# Substitutions in a minibinder against a Myb-like domain-containing protein

The target is a Myb-like domain-containing protein from Mesangiospermae.

Target sequence: MCTFQQSPKKTSEGSNGRTSMREFSEDEETLIAMMFKLVGKRWHLIAGRIPGRTAEEIEMYWTSKYSS

Starting binder sequence: SMYEKELVALAYEHGGDFLAVFVPHAVNHLGVPPKDLQKLVDDPTEENLREVMSKMSEKDLKSALEYSKRELAAIEAAN

Backbone model:
């Protein structure tokens, strides 16, 4: 039985968005690079300025692109 | 412009956090080409900020000021 402590959150979501990360558009990539120059590795700040992206997605994108 | 004066004041008060909210707003909502912001991002001086603002309408400046104040307050509260 679900408890009342869960009431502030919506029911658990069954979404499986972990299978793959959506590709970043050229506009998103340009904005991420500009934001990184301005604030560095503050991924939550950067994500707040890019609609539809989480800090985790941006960090993974950046690490993947520049870790070779 | 009075809005330009206030935007400059926010830039001095908040530093990089100001540009971090101002630049994406200009690109996403005001239609400013990213290339017009590149010099400001590369060299964040009052002169370069005023150059960008000189290309914005009074309506766009007001929008940027209101947005920046709101988002900077949110960033500060989260820290």
């Amino acid at each position: 039985m679900c408890t009342f402590q869960q009431s502030p959150k919506k029911t658990s979501e069954g979404s499986n968005g972990r299978t793959s990360m959506r590709e970043f558009s050229e506009d998103e990539e340009t904005l991420i690079a500009m934001m990184f120059k301005l604030v560095g590795k503050r991924w939550h700040l950067i994500a707040g300025r890019i609609p539809g992206r989480t800090a985790e997605e941006i960090e993974m994108y950046w690490t993947s692109k520049y870790s070779s | 412009s009075m809005y330009e004066k206030e935007l400059v004041a926010l830039a001095y008060e908040h530093g990089g956090d100001f540009l971090a909210v101002f630049v994406p707003h200009a690109v996403n909502h005001l239609g400013v080409p990213p290339k017009d912001l590149q010099k400001l991002v590369d060299d964040p001086t009052e002169e370069n900020l005023r150059e960008v603002m000189s290309k914005m309408s009074e309506k766009d400046l007001k929008s940027a000021l209101e947005y920046s104040k709101r988002e900077l307050a949110a960033i500060e509260a989260a820290n």

All structures and binding effects described here are computed predictions, not measurements.

## Round 1: glutamate 71 to tryptophan

In the starting design, which is the first reference, binder Glu71 lies against target Arg49 and forms a salt bridge with it. What happens with tryptophan in its place?

Result: Predicted affinity is about the same, so the reference stays. Trp71 rests on Arg49 without the salt bridge. Contact between the aromatic ring and the arginine may make up for the lost charge pair.

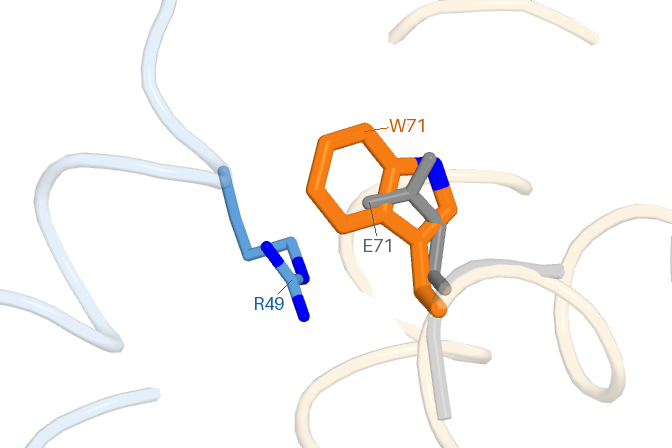
Glutamate 71 (gray) to tryptophan (orange), beside target Arg49 (blue). Each close-up shows one of several predicted models, with close polar atoms joined by dashes; a bond that most other predictions lack is treated as absent in the text.

## Round 2: leucine 19 to tyrosine

Leu19, in the binder's second helix, touches target Leu38. How does tyrosine compare?

Result: The variant scores level with the reference and is not kept. Tyr19 also meets Leu38, which suggests that either side chain can supply this nonpolar contact.

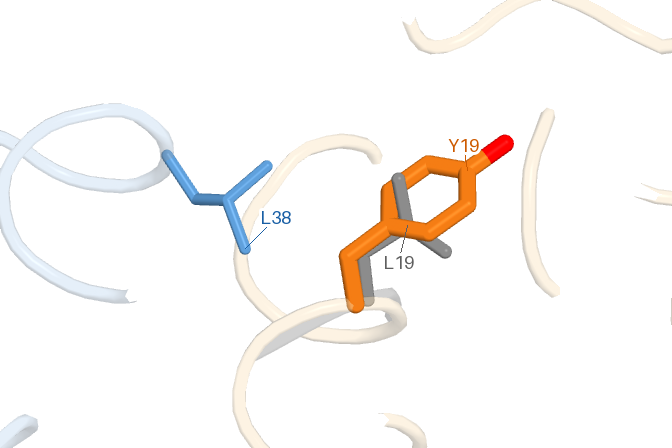
Leucine 19 to tyrosine, with target Leu38.

## Round 3: valine 41 to aspartate

Val41, in the binder's third helix, sits against target Met34, Lys37 and Leu38. What does aspartate do here?

Result: The calculation disfavors the substitution, and valine stays. No reliable bound arrangement emerges, so the new contacts are unknown. A likely cost is stripping water from a charged group beside methionine and leucine, even with a lysine nearby.

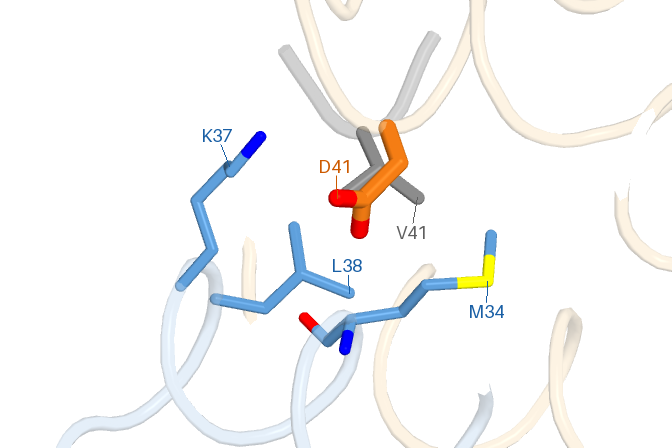
Valine 41 to aspartate, with target Met34, Lys37 and Leu38.

## Round 4: alanine 20 to leucine

Ala20, in the binder's second helix, only grazes target Met35, Leu38, Val39 and Arg49. How does the larger leucine fare?

Result: The two designs come out about even in the prediction, and alanine remains. Leu20 makes firmer contact with Val39 and Arg49, but the cost of fitting it in may cancel any benefit.

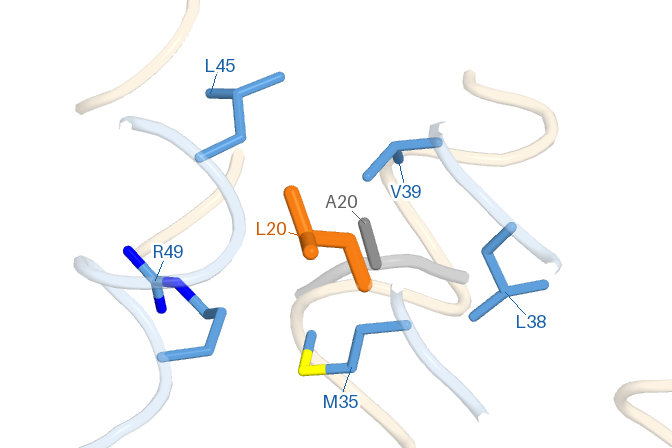
Alanine 20 to leucine, with target Met35, Leu38, Val39, Leu45 and Arg49.

## Round 5: proline 34 to methionine

Pro34, in the binder's third helix, contacts target Thr30. What follows when it becomes methionine?

Result: Predicted affinity increases greatly, and this variant becomes the reference. Binder Met34 reaches across target Asp27, Thr30, Leu31 and Met34. Elsewhere, binder Val23 gains contact with target Met35, while binder Asn28 loses its hydrogen bond to the backbone of target Arg49. The long, flexible methionine probably helps by covering a stretch of helical target surface that proline cannot reach.

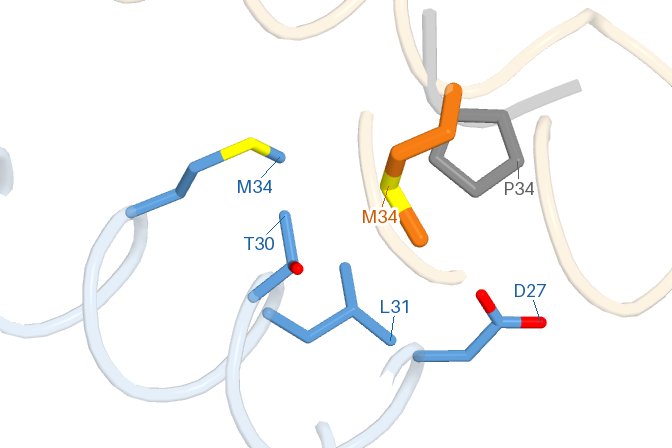
Proline 34 to methionine, with the old binder overlaid on the new pose beside target Asp27, Thr30, Leu31 and Met34.

## Round 6: alanine 20 to isoleucine

Binder Ala20 now lightly brushes target Met35, Leu38, Val39, Leu45 and Arg49. What is the effect of isoleucine?

Result: This variant scores below the reference and is set aside. Ile20 presses against target Met35, Val39, Leu45, Ile46 and Arg49, and binder Val41 picks up target Lys37. However, binder Val23 and Pro24 both lose target Met35. Isoleucine branches closer to the backbone than leucine does, so its bulk may be harder to fit without displacing its neighbors.

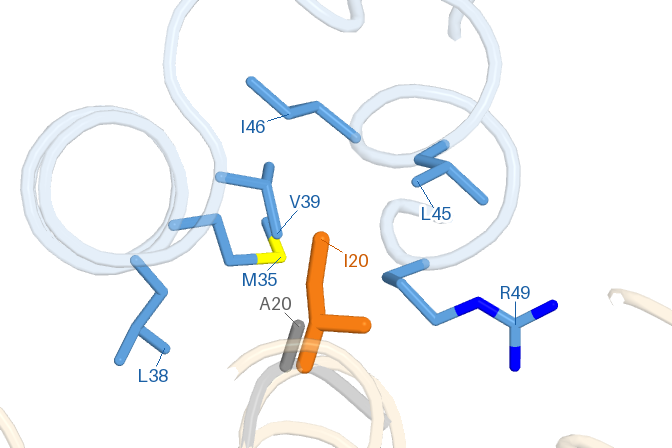
Alanine 20 to isoleucine, with target Met35, Leu38, Val39, Leu45, Ile46 and Arg49.

## Round 7: glutamate 46 to isoleucine

Glu46, in the binder's fourth helix, has no consistent contact with the target. Does isoleucine alter the prediction?

Result: Predicted affinity is essentially unchanged, and the reference stands. Ile46 finds no lasting partner either, so the position appears to lie outside the binding surface.

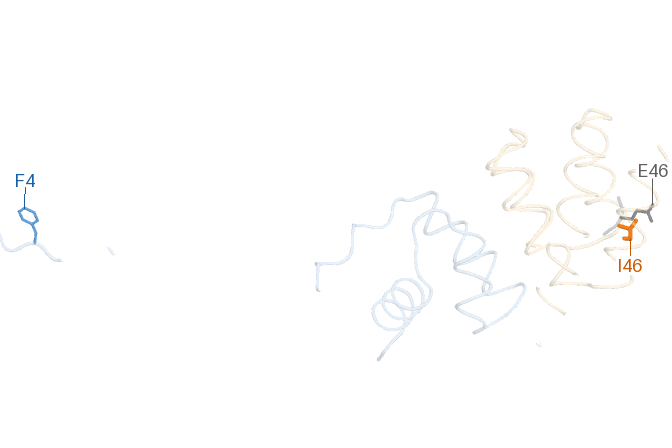
Glutamate 46 to isoleucine, with target Phe4.

## Round 8: aspartate 42 to tyrosine

Asp42, in the binder's third helix, forms a salt bridge with target Lys37. How does tyrosine perform there?

Result: The calculation favors the substitution, which joins binder Met34 in the reference. Tyr42 lies against target Met34 and Lys37. Binder Val23, Gln38 and Val41 gain contact with target Met34, Thr30 and Lys37, respectively, while binder Met34 loses target Leu31. A ring covering methionine and the hydrocarbon part of lysine plausibly offers more than a salt bridge that competes with water.

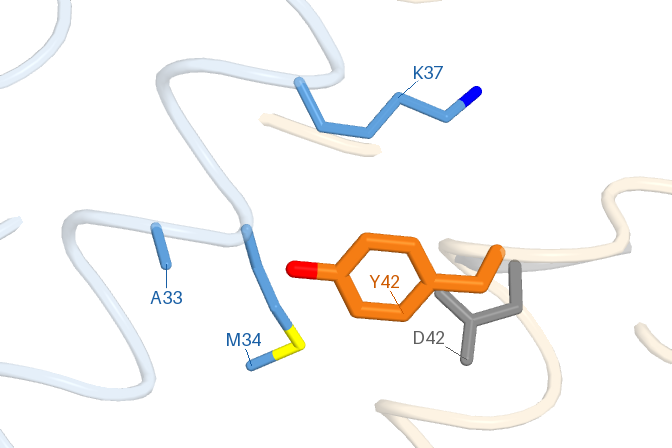
Aspartate 42 to tyrosine, with target Ala33, Met34 and Lys37.

## Round 9: aspartate 43 to glutamate

Asp43 sits in a binder loop and has no regular partner on the target. What comes of lengthening it to glutamate?

Result: Neither design comes out clearly ahead in the prediction, so aspartate stays. Glu43 keeps the same charge and still makes no stable contact, which likely explains the tie.

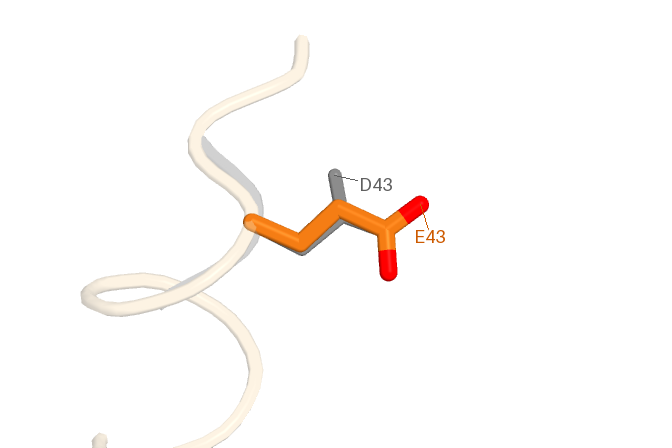
Aspartate 43 to glutamate, with no target residue near enough to show.

## Round 10: valine 27 to methionine

Val27, in the binder's second helix, rests on target Leu31. Where does methionine rank?

Result: It scores about the same as the reference and is not adopted. Met27 touches the same leucine, and its extra length seems to find no further useful surface.

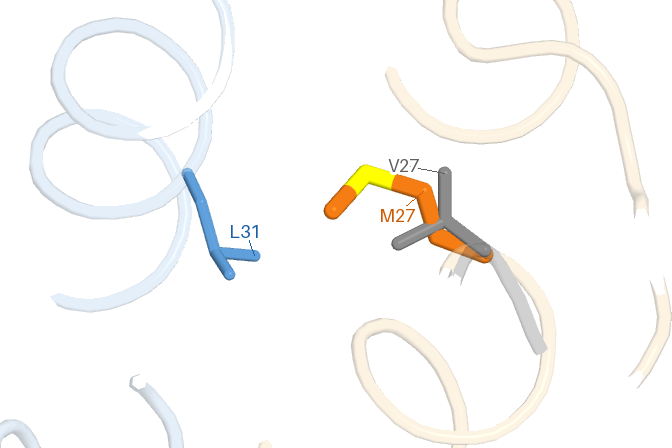
Valine 27 to methionine, with target Leu31.

## Round 11: alanine 20 to glutamate

In the current reference, binder Ala20 contacts target Leu38. How does the prediction respond to glutamate?

Result: Predicted affinity decreases sharply, and alanine is retained. Glu20 touches target Val39. Binder Asp17 loses a salt bridge with target Arg42, and binder Val21 and Val23 lose target Arg49 and Met35, respectively. In exchange, binder Asn28 bonds to the Arg49 backbone and meets target Pro51, and binder Met34 regains target Leu31. A charge in this largely nonpolar patch is probably costly and may shift the second helix.

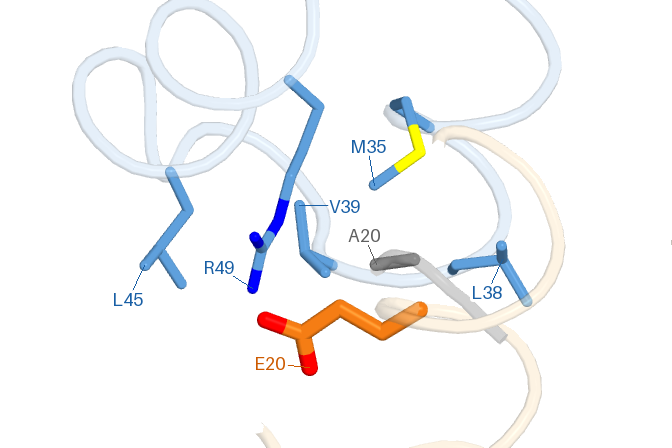
Alanine 20 to glutamate, with target Met35, Leu38, Val39, Leu45 and Arg49.

## Round 12: isoleucine 75 to lysine

Ile75, in the binder's fifth helix, leans on target Leu45. What happens with lysine?

Result: The variant comes out behind in the prediction and is dropped. Lys75 holds no steady contact, and binder Asp17, Ala20 and Val21 lose target Arg42, Leu38 and Arg49, respectively. Binder Asn28 gains the Arg49 backbone bond and target Pro51, and binder Leu37 meets target Met34. Losing a hydrophobic support on Leu45 may let the binder settle into a less favorable position.

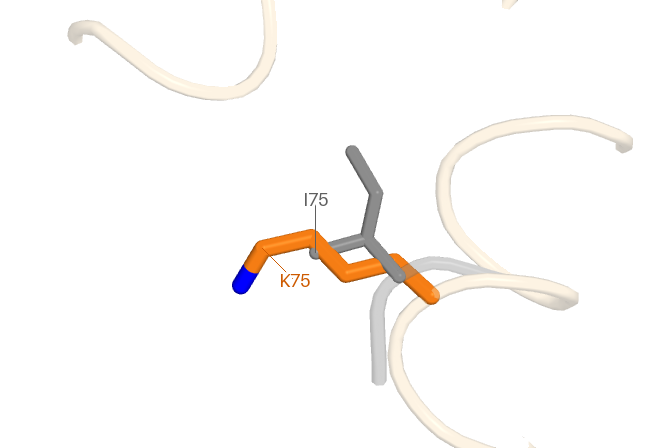
Isoleucine 75 to lysine, with the old binder overlaid on the new pose and no target residue near enough to show.

## Round 13: aspartate 17 to alanine

Asp17, in the binder's second helix, makes a salt bridge with target Arg42. What is the effect of trimming it to alanine?

Result: Predicted affinity is lower, so aspartate stays. Ala17 has no consistent target contact, and binder Val21 and Val23 part from target Arg49 and Met35, respectively. Binder Asn28 again gains the Arg49 backbone bond and target Pro51. The charge pair seems to help hold this end of the helix against the target.

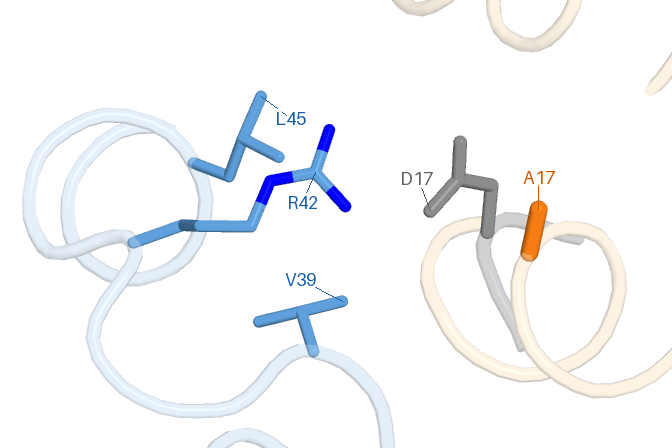
Aspartate 17 to alanine, with target Val39, Arg42 and Leu45.

## Round 14: proline 24 to glycine

Pro24, within the binder's second helix, contacts target Leu31, Met35 and Arg49. How does glycine compare?

Result: The variant scores above the reference and replaces it. Gly24 only skims target Met35. Binder Asn28 gains the Arg49 backbone bond and target Pro51, and binder Met34 recovers target Leu31, while binder Val23 and Gln38 lose target Met34 and Thr30, respectively. Removing the rigid proline ring may let the helix seat more comfortably. The same contact gains also appear in disfavored variants, however, so they do not explain the outcome alone.

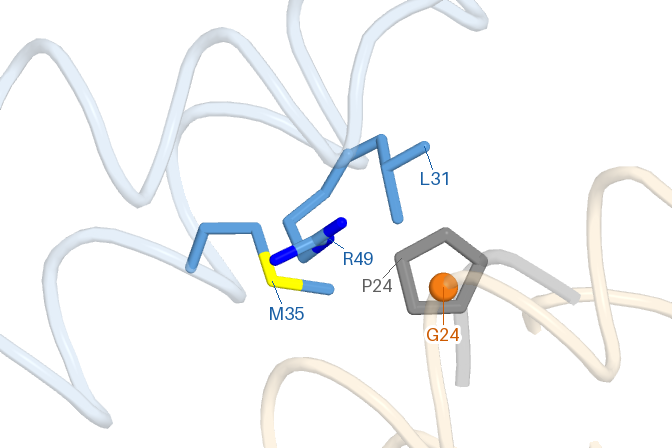
Proline 24 to glycine, with target Leu31, Met35 and Arg49.

## Round 15: alanine 20 to phenylalanine

With Gly24 in place, binder Ala20 still touches target Leu38. What does phenylalanine do at position 20?

Result: It is disfavored by the calculation and is not kept. Phe20 contacts target Met35, Leu38, Val39, Leu45, Ile46 and Arg49, but binder Val21 loses Arg49 and binder Asn28 loses target Pro51. Like isoleucine, the rigid ring may gain its contacts at its neighbors' expense. The more adaptable leucine is tolerated, though in an earlier reference.

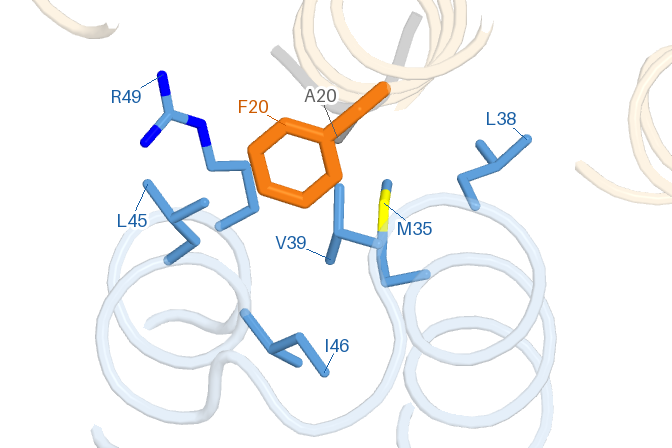
Alanine 20 to phenylalanine, with target Met35, Leu38, Val39, Leu45, Ile46 and Arg49.

## Round 16: valine 41 to alanine

Binder Val41 lies against target Met34, Lys37 and Leu38. What follows from shortening it to alanine?

Result: Predicted affinity holds roughly steady, and valine remains. Ala41 keeps target Met34 and Leu38 but loses Lys37. Taken with the aspartate variant, this suggests that nonpolar character matters more here than exact size.

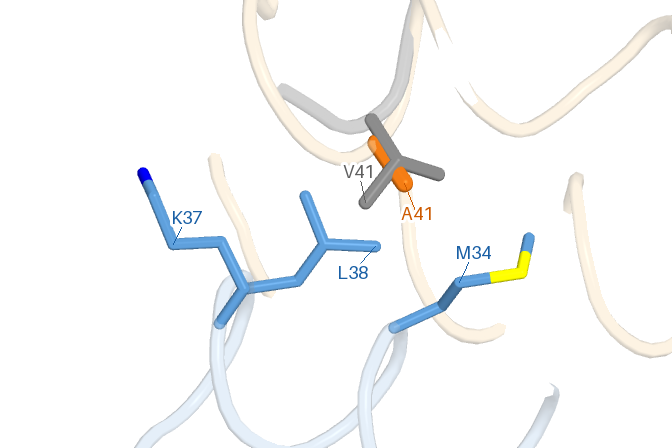
Valine 41 to alanine, with target Met34, Lys37 and Leu38.

## Round 17: methionine 34 to isoleucine

Binder Met34 spans target Asp27, Thr30, Leu31 and Met34. How does isoleucine fare?

Result: The prediction puts the two about level, and methionine stays. Ile34 retains these contacts except for Leu31. The advantage over proline therefore seems to depend on a sizable hydrophobic side chain more than on methionine itself.

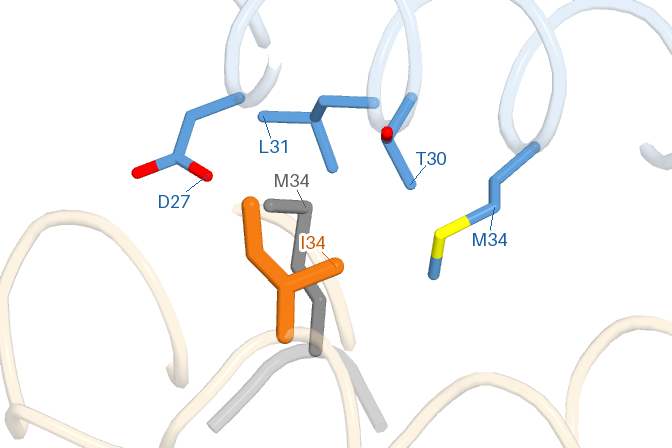
Methionine 34 to isoleucine, with target Asp27, Thr30, Leu31 and Met34.

## The final design and what the predictions favor

The best design overall is the reference from round 14. It combines proline 34 to methionine, aspartate 42 to tyrosine and proline 24 to glycine. Its predicted affinity is far higher than that of the starting design, and its interface is modelled with confidence.

Final binder sequence: SMYEKELVALAYEHGGDFLAVFVGHAVNHLGVPMKDLQKLVYDPTEENLREVMSKMSEKDLKSALEYSKRELAAIEAAN

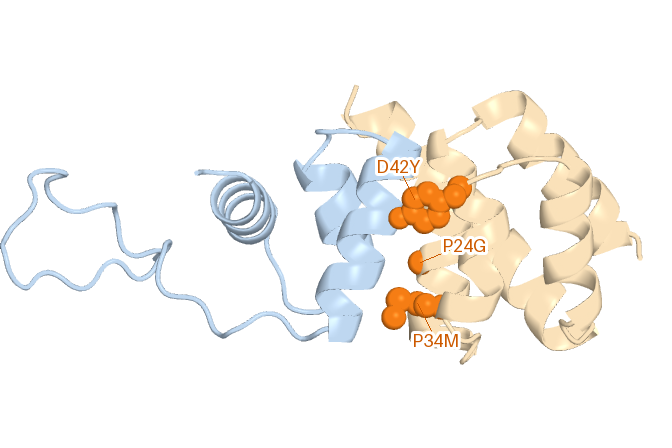
The final complex, with the target in pale blue, the binder in pale orange and the side chains that differ from the start as orange spheres.

On the binder's third helix, the predictions favor nonpolar coverage of the target surface from Asp27 to Leu38. That means methionine or isoleucine at binder position 34, a small nonpolar residue at 41, and tyrosine over aspartate at 42.

On the second helix, they favor aspartate at 17 to pair with target Arg42, alanine at 20, and glycine over proline at 24. Binder Leu19, Val23 and Val27 cover target Leu38, Met35 and Leu31, respectively. Target Arg49 is held by nonpolar contact with binder Val21, hydrogen bonds with Asn28 and Tyr67, and a salt bridge with Glu71, where tryptophan is also tolerated. On the fifth helix, hydrophobic Ile75 suits target Leu45.

The predictions argue against acidic residues at binder positions 20 and 41, lysine at 75, and loss of the charge pair at 17. They also disfavor isoleucine and phenylalanine at 20, where touching more of the target comes with lost contacts nearby.